Designing a nanobody against a DUF2285 domain

A glutamine on one of the target's helices is the most distinctive residue of this site, with a side-chain amide that can both donate and accept hydrogen bonds. The target is a DUF2285 domain-containing protein from Actinomycetes, possibly one domain of a longer chain, and the binder is a 118-residue nanobody. All structures and outcomes here are computed, and none has been checked by experiment.

Target sequence: MAHEDLVAELAQVNETSWRFSDCGDARVGWLPLVAVSASGLWLGVDREGGWILGRLQGSVVASARDEPMPQPWLTMLDMSESEFRERLDSAAHRHGLSSSDLQQMVPVDDILELGLRSRSTHWAERATRWLVDRPLRDDQIDLLREAATARWASQWTRQTAKKLLSAGHE

Starting nanobody: QVQLVESGGGLVRPGGSLRLSCAASGSVSDIAIMGWYRQAPGKQRELVARIFDSGATDYADSVKGRFTISRDNAKNAVYLQMNSLKPEDTAVYYCNAFQPRDDGRNYWGQGTQVTVSS

Predicted structure:
Amino acid sequence: MAHEDLVAELAQVNETSWRFSDCGDARVGWLPLVAVSASGLWLGVDREGGWILGRLQGSVVASARDEPMPQPWLTMLDMSESEFRERLDSAAHRHGLSSSDLQQMVPVDDILELGLRSRSTHWAERATRWLVDRPLRDDQIDLLREAATARWASQWTRQTAKKLLSAGHE
Amino acid sequence: QVQLVESGGGLVRPGGSLRLSCAASGSVSDIAIMGWYRQAPGKQRELVARIFDSGATDYADSVKGRFTISRDNAKNAVYLQMNSLKPEDTAVYYCNAFQPRDDGRNYWGQGTQVTVSS
Repeated sequence: MAHEDLVAELAQVNETSWRFSDCGDARVGWLPLVAVSASGLWLGVDREGGWILGRLQGSVVASARDEPMPQPWLTMLDMSESEFRERLDSAAHRHGLSSSDLQQMVPVDDILELGLRSRSTHWAERATRWLVDRPLRDDQIDLLREAATARWASQWTRQTAKKLLSAGHE
Repeated sequence: QVQLVESGGGLVRPGGSLRLSCAASGSVSDIAIMGWYRQAPGKQRELVARIFDSGATDYADSVKGRFTISRDNAKNAVYLQMNSLKPEDTAVYYCNAFQPRDDGRNYWGQGTQVTVSS
């Protein structure tokens, strides 16, 4: 469902802030918000409030509308959760957008679940670091139960998953 | 750079089976995910199945129970066994490989046509 307040706010953003990028056979206007990497990958939103990874001088790389969650979204896990929140807040201020709305609507939980579902030592550890200070969804609880005893998980991930599960399952 | 070569597509009657194969070459040591996408005429490319280097899998709902993805990490190859094929499975099937380095790099094959028709 479109979040009508965000879309109305996006309509007020300065047109010079928008980028146009190829997405398959179409071109998509989108607003870059957070640099995900130094090499030009950005998180942003399209005009309908859909979340996008794109390159400033290039194409749309992934859309959060796609199911299951596209794998390029895993690159966001290389940033810490607190740094991401600070950068998204700063972007909201620059564009006159509600920071609390953006923070609630960005699809972080789907990305974290992809990281855990990968059963990758690397991605699951990054996802677990983000989860330390967040409420857990039911699907995340199930995934952390698997990680807590898994050979593929790092020792830190196993121990942290056990801690998170005991705090939330007392 | 990674190059992907698909094979195994073709024409098959409804209810039939096909097995797609894809081999990766080049800088293959850190491919974290391999998979298959498909694109039917007039539609967006969609994920069919992917397999992580851990062996974990994701499937599109429309193919669960009918398609099986597998991976040979030693050969850097991915396979898609497609059973109980339906006309709606008709599409160009693309092999995909994802490397997590350098902002995540997706590599695509040239595609192989699968046609399910009586």

Residues are numbered sequentially along each chain, without an antibody numbering scheme. The glutamine is target Q71. Binder Y37, R50, N96 and N106 hydrogen-bond to it, while I33 and F98 pack against it. Nearby, CDR2 meets target R117, S118 and R119, and CDR3 reaches target W123 and R55. Every mutation is in the binder and is made on the best design so far, initially the starting sequence.

When F98I is introduced, the predicted complex is much weaker. In CDR3, F98 lies against target Q71 and P72, whereas isoleucine makes no steady contact and the binder adopts a different pose. A flat aromatic ring probably covers the glutamine and proline in a way that a branched chain cannot.

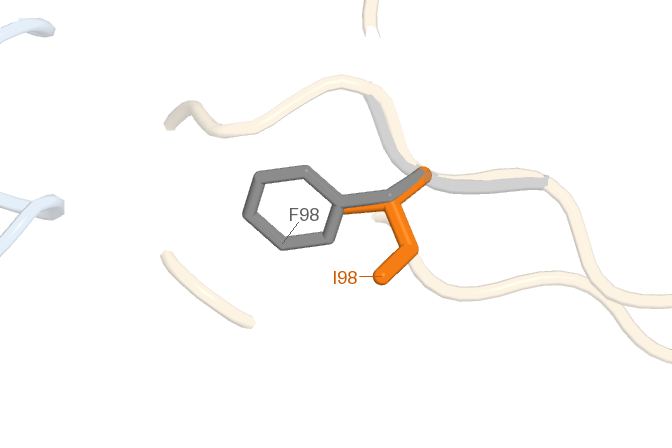
F98I, with the earlier binder overlaid on the new pose and no target residue near enough to draw; close-ups show old side chains in gray, new ones in orange and target residues in blue. Here and below, any dashes link polar atoms that lie close in one sampled model; the text goes by what most predictions agree on, which may be fewer bonds.

For F98V, the predicted direction of binding is downward. Valine also loses the contacts with target Q71 and P72, and the pose again changes. Being hydrophobic seems insufficient here, although the contacts do not explain why valine costs less than isoleucine.

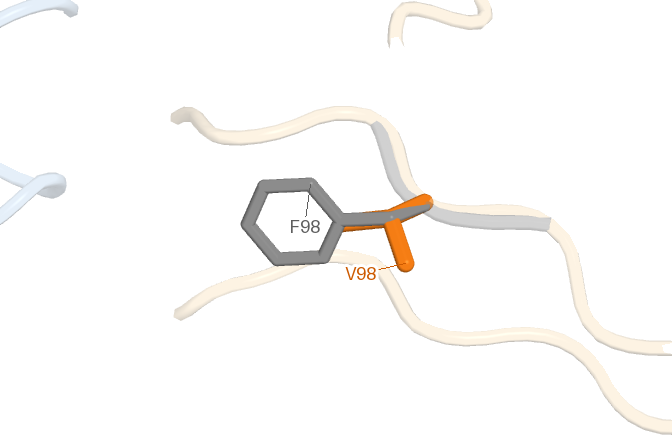
F98V, with the earlier binder overlaid on the new pose and no target residue near enough to draw.

Compared with the best design so far, I33F produces much looser predicted binding. I33, in CDR1, packs against target Q71, but with phenylalanine the binder cannot be placed reliably. The larger ring may crowd the side chains gathered around the glutamine.

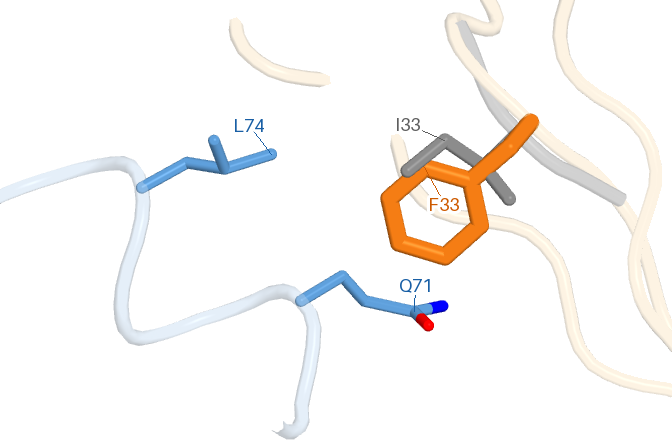
I33F overlaid on the earlier pose, with target Q71 and L74.

With I33A, the modelled complex is weaker. Alanine still touches target Q71, but binder N106 loses its hydrogen bond to that residue, and binder D103 loses one to target S37 while gaining packing against S39. Since both a larger and a smaller side chain do worse, isoleucine appears well sized for this space.

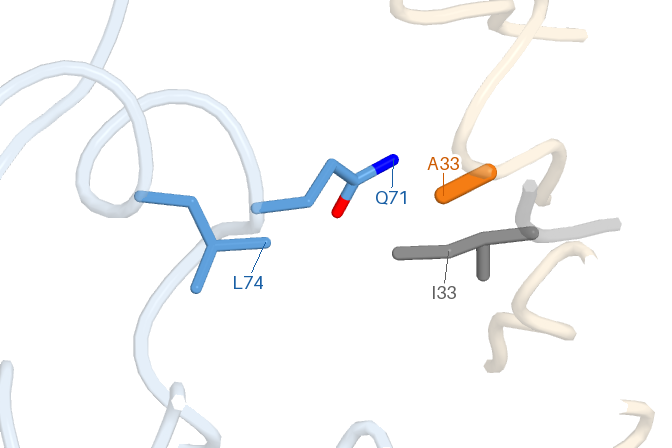
I33A beside target Q71 and L74.

A56S sends predicted binding sharply downward. The methyl group of A56, in CDR2, rests against target S118 and R119, and the serine variant has no dependable pose. A hydroxyl in this close contact may shed water without finding a hydrogen-bond partner.

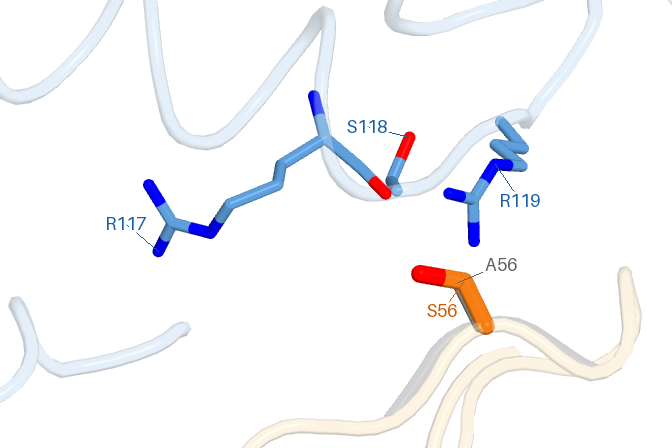
A56S overlaid on the earlier pose, with target R117, S118 and R119.

Against the best design so far, D103N gives far looser computed binding. In CDR3, D103 forms a salt bridge with target R55, hydrogen-bonds to S37 and S39, and packs against L41. With asparagine, the docking becomes uncertain. The two side chains have nearly the same shape, which points to the lost negative charge as a likely cause.

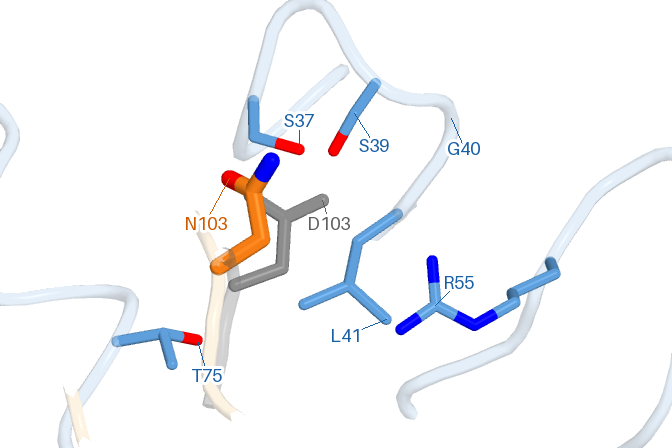
D103N overlaid on the earlier pose, with target residues including S37, S39, L41 and R55.

When F98K is introduced, the complex is expected to be much weaker. The ring that covers target Q71 and P72 becomes a flexible, charged chain, and no clear binding arrangement emerges. Lysine has length but lacks the broad face this patch seems to prefer.

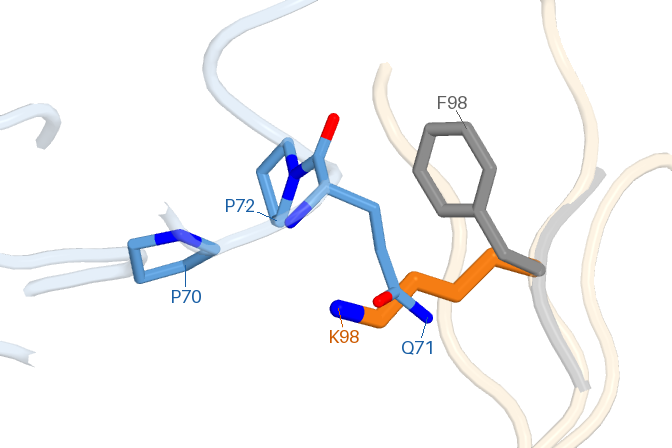
F98K overlaid on the earlier pose, with target P70, Q71 and P72.

For N106K, predicted binding falls steeply. N106, in CDR3, hydrogen-bonds to target Q71, while the lysine variant cannot be positioned with confidence. Its extra length or positive charge may be hard to accommodate so near the glutamine.

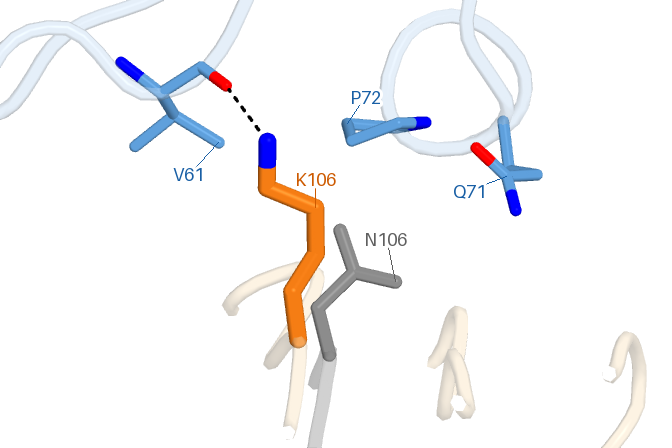
N106K with target V61, Q71 and P72.

F98N, set beside the best design so far, produces much looser modelled binding. Asparagine could in principle hydrogen-bond to target Q71, but it gives up the ring's packing on Q71 and P72, and the pose is unresolved. Aliphatic, charged and polar replacements have now all done worse, which supports a need for the aromatic surface.

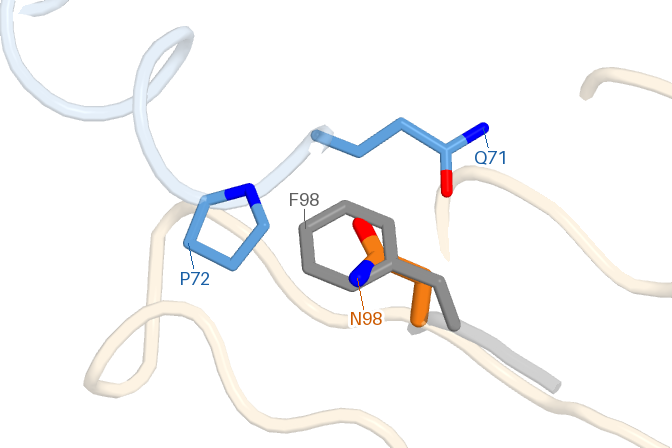
F98N with target Q71 and P72.

Once D58V is introduced, the predicted complex is far weaker. D58, in CDR2, forms a salt bridge with target R117, and valine leaves the binder without a reliable placement. The aspartate may also offset the repulsion between that arginine and nearby binder R50, something a nonpolar residue cannot do.

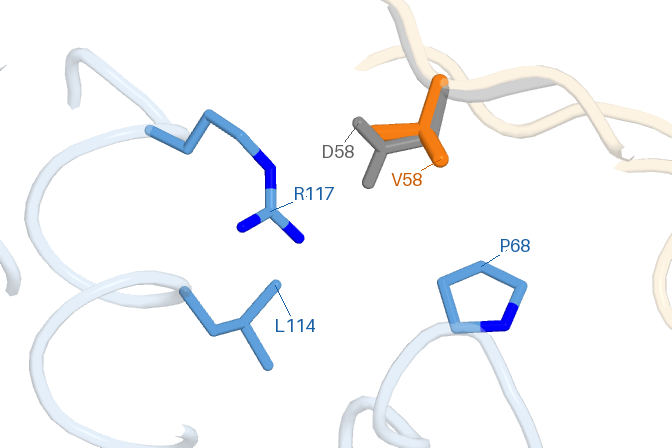
D58V overlaid on the earlier pose, with target P68, L114 and R117.

I31H moves predicted binding sharply upward, and this variant becomes the best design so far. Neither isoleucine nor histidine at this CDR1 position touches the target steadily. Elsewhere, binder F52 gains packing against target L114, and binder R101 against target H122 and W123. Binder D103 loses its hydrogen bonds to target S37 and S39, and binder N106 its bond to target Q71, so these bonds appear dispensable here. The benefit is presumably indirect, perhaps through how the loops settle. I31H is carried forward.

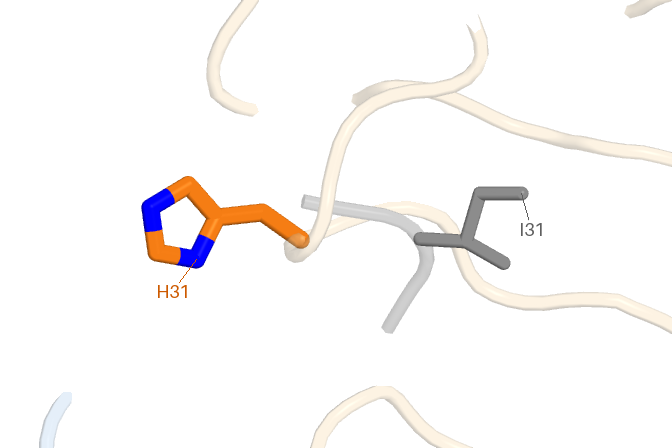
I31H, with no target residue near enough to draw.

Compared with this new best design, D58N produces much looser predicted binding. D58 now only grazes target R117, and asparagine instead brushes target P68, while the backbone of binder D103 gains a hydrogen bond to target S39. Such small contact changes hardly explain the loss. As with valine, the missing negative charge may matter, since electrostatic attraction does not require close contact.

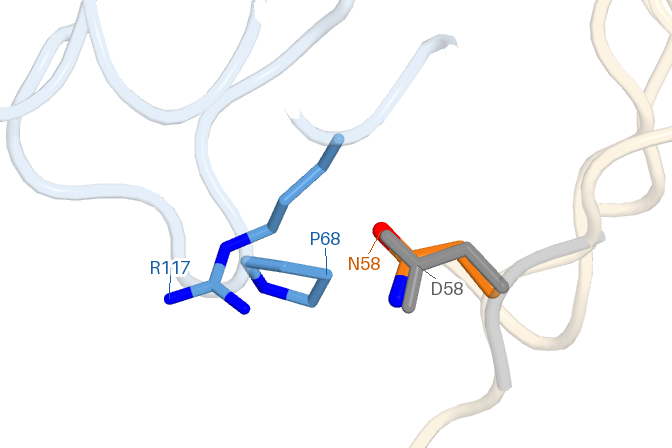
D58N with target P68 and R117.

When P100M is introduced, the modelled complex is much weaker. P100, in CDR3, packs against target W123. Methionine keeps that contact and also reaches target L74, but binder R101 loses its packing on W123, and binder R105 is no longer close to target R55. Proline restricts the backbone, so it may hold the loop in a shape worth more than the added contact.

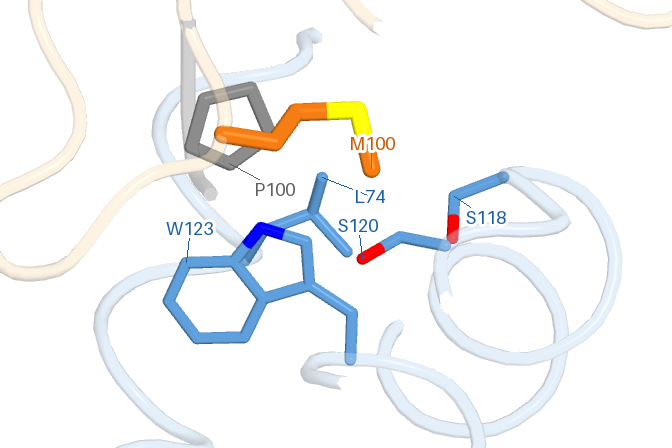
P100M, with the earlier binder overlaid on the new pose, beside target L74, S118, S120 and W123.

For F52T, the computed trend in binding is steeply downward. F52, in CDR2, packs against target L114 and S118. Threonine instead touches target R119 and S120 and hydrogen-bonds to the R119 backbone. The pose shifts, bringing binder H31 to target H122 and binder D53 to target S120 and T121. Meanwhile binder L47 leaves target P68, and binder R50 and S54 lose their hydrogen bonds to the backbone of target M69 and S118, respectively. The ring probably helps seat the whole binder.

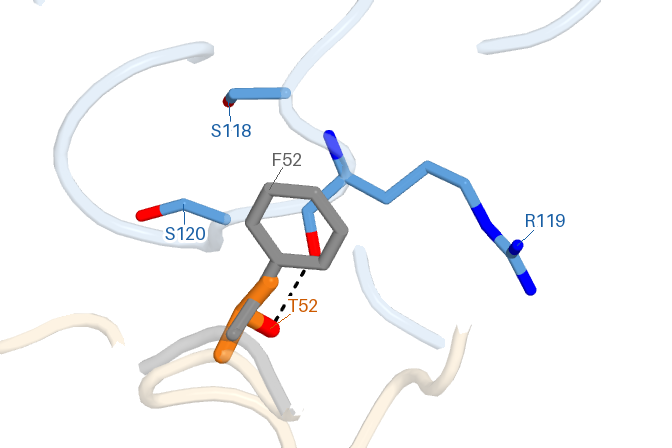
F52T, with the earlier binder overlaid on the new pose, beside target S118, R119 and S120.

Relative to the best design so far, R105G produces tighter predicted binding. R105, in CDR3, sits close to target R55, placing like charges together, whereas glycine makes no steady contact. Relief of that repulsion is the simplest reading, though glycine also gives the backbone more freedom. The best design so far now carries I31H+R105G.

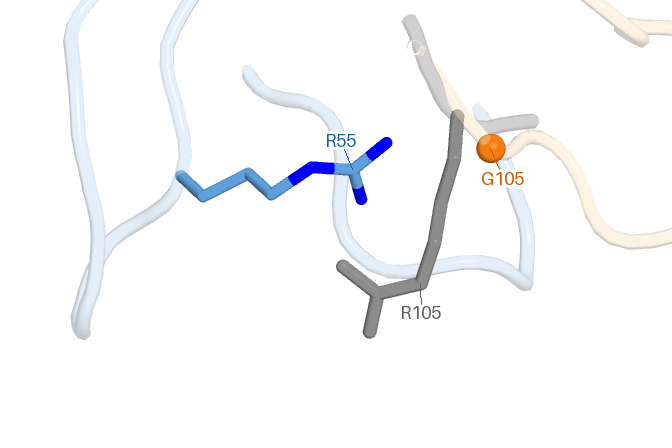
R105G with target R55.

With D103L added, the predicted complex is far weaker. By now D103 makes only marginal contact with target S39, and the leucine variant forms a backbone hydrogen bond to it, so the contacts do not account for the decline. Both leucine and asparagine remove a negative charge from the loop facing target R55, which may be their shared cost.

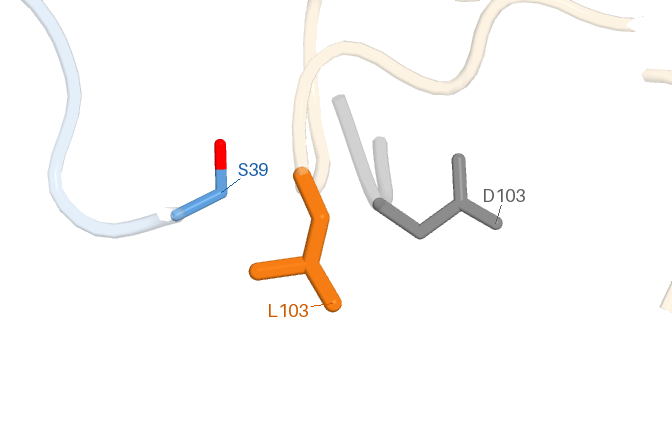
D103L with target S39.

D58N, this time on the I31H+R105G background, takes predicted binding sharply downward. Aspartate lightly touches target R117, while asparagine has no steady partner and the binder shifts. Binder H31 and D53 gain the contacts seen with F52T, but binder Y37 loses its hydrogen bond to target Q71, L47 its packing on target P68, and R50 its bond to the target M69 backbone. The charge at position 58 may help keep this side of the binder in place.

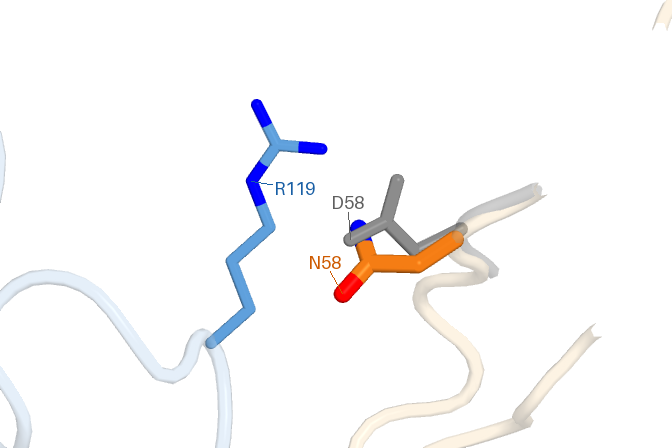
D58N, with the earlier binder overlaid on the new pose, beside target R119.

Compared with the best design so far, R50D produces much looser predicted binding. R50, in CDR2, packs against target P68 and hydrogen-bonds to Q71 and the M69 backbone, although it lies near the positive R117. The aspartate variant has no trustworthy pose. Aspartate is short and cannot donate those hydrogen bonds, which probably outweighs any relief of repulsion.

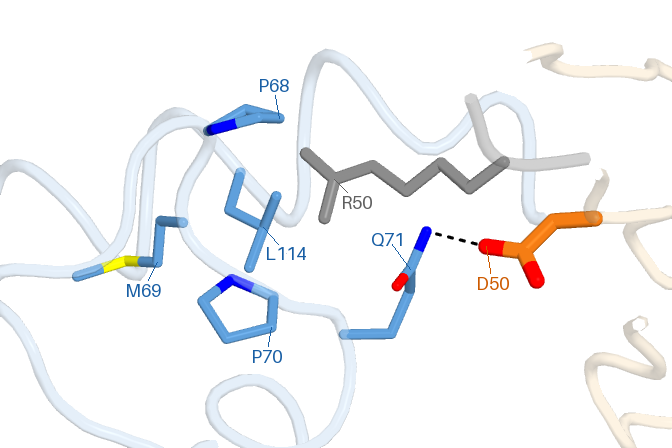
R50D with target P68, M69, P70, Q71 and L114.

The best design overall is I31H+R105G. It is predicted to bind far better than the starting nanobody, and its interface is modelled with confidence.

Final sequence: QVQLVESGGGLVRPGGSLRLSCAASGSVSDHAIMGWYRQAPGKQRELVARIFDSGATDYADSVKGRFTISRDNAKNAVYLQMNSLKPEDTAVYYCNAFQPRDDGGNYWGQGTQVTVSS

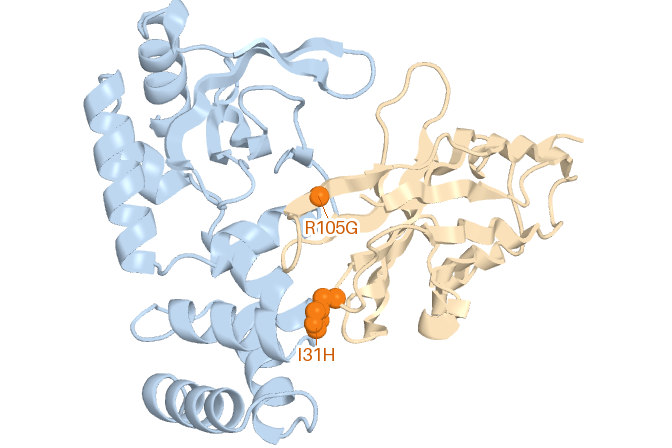
The final complex, with the target in pale blue, the binder in pale orange and the side chains changed by I31H+R105G as orange spheres.

The predictions favor a binder that surrounds target Q71 with hydrogen-bond partners, here Y37, R50 and N96, and packs against it with a medium-sized aliphatic residue at 33 and an aromatic ring at 98. Along target L114 to R119, they favor phenylalanine at binder position 52 and a small nonpolar side chain at 56. At target W123, they favor proline at binder position 100, with R101 packing alongside. Histidine at binder position 31 appears to help without touching the target.

Around the target's arginines, the predictions favor keeping binder D58 and D103, even when their direct contacts look faint, and having glycine rather than arginine at 105. They count against neutralizing those aspartates, giving up the rings at 52 and 98, putting lysine at 98 or 106, and reversing the charge of R50, whose hydrogen bonds seem to justify its place near target R117.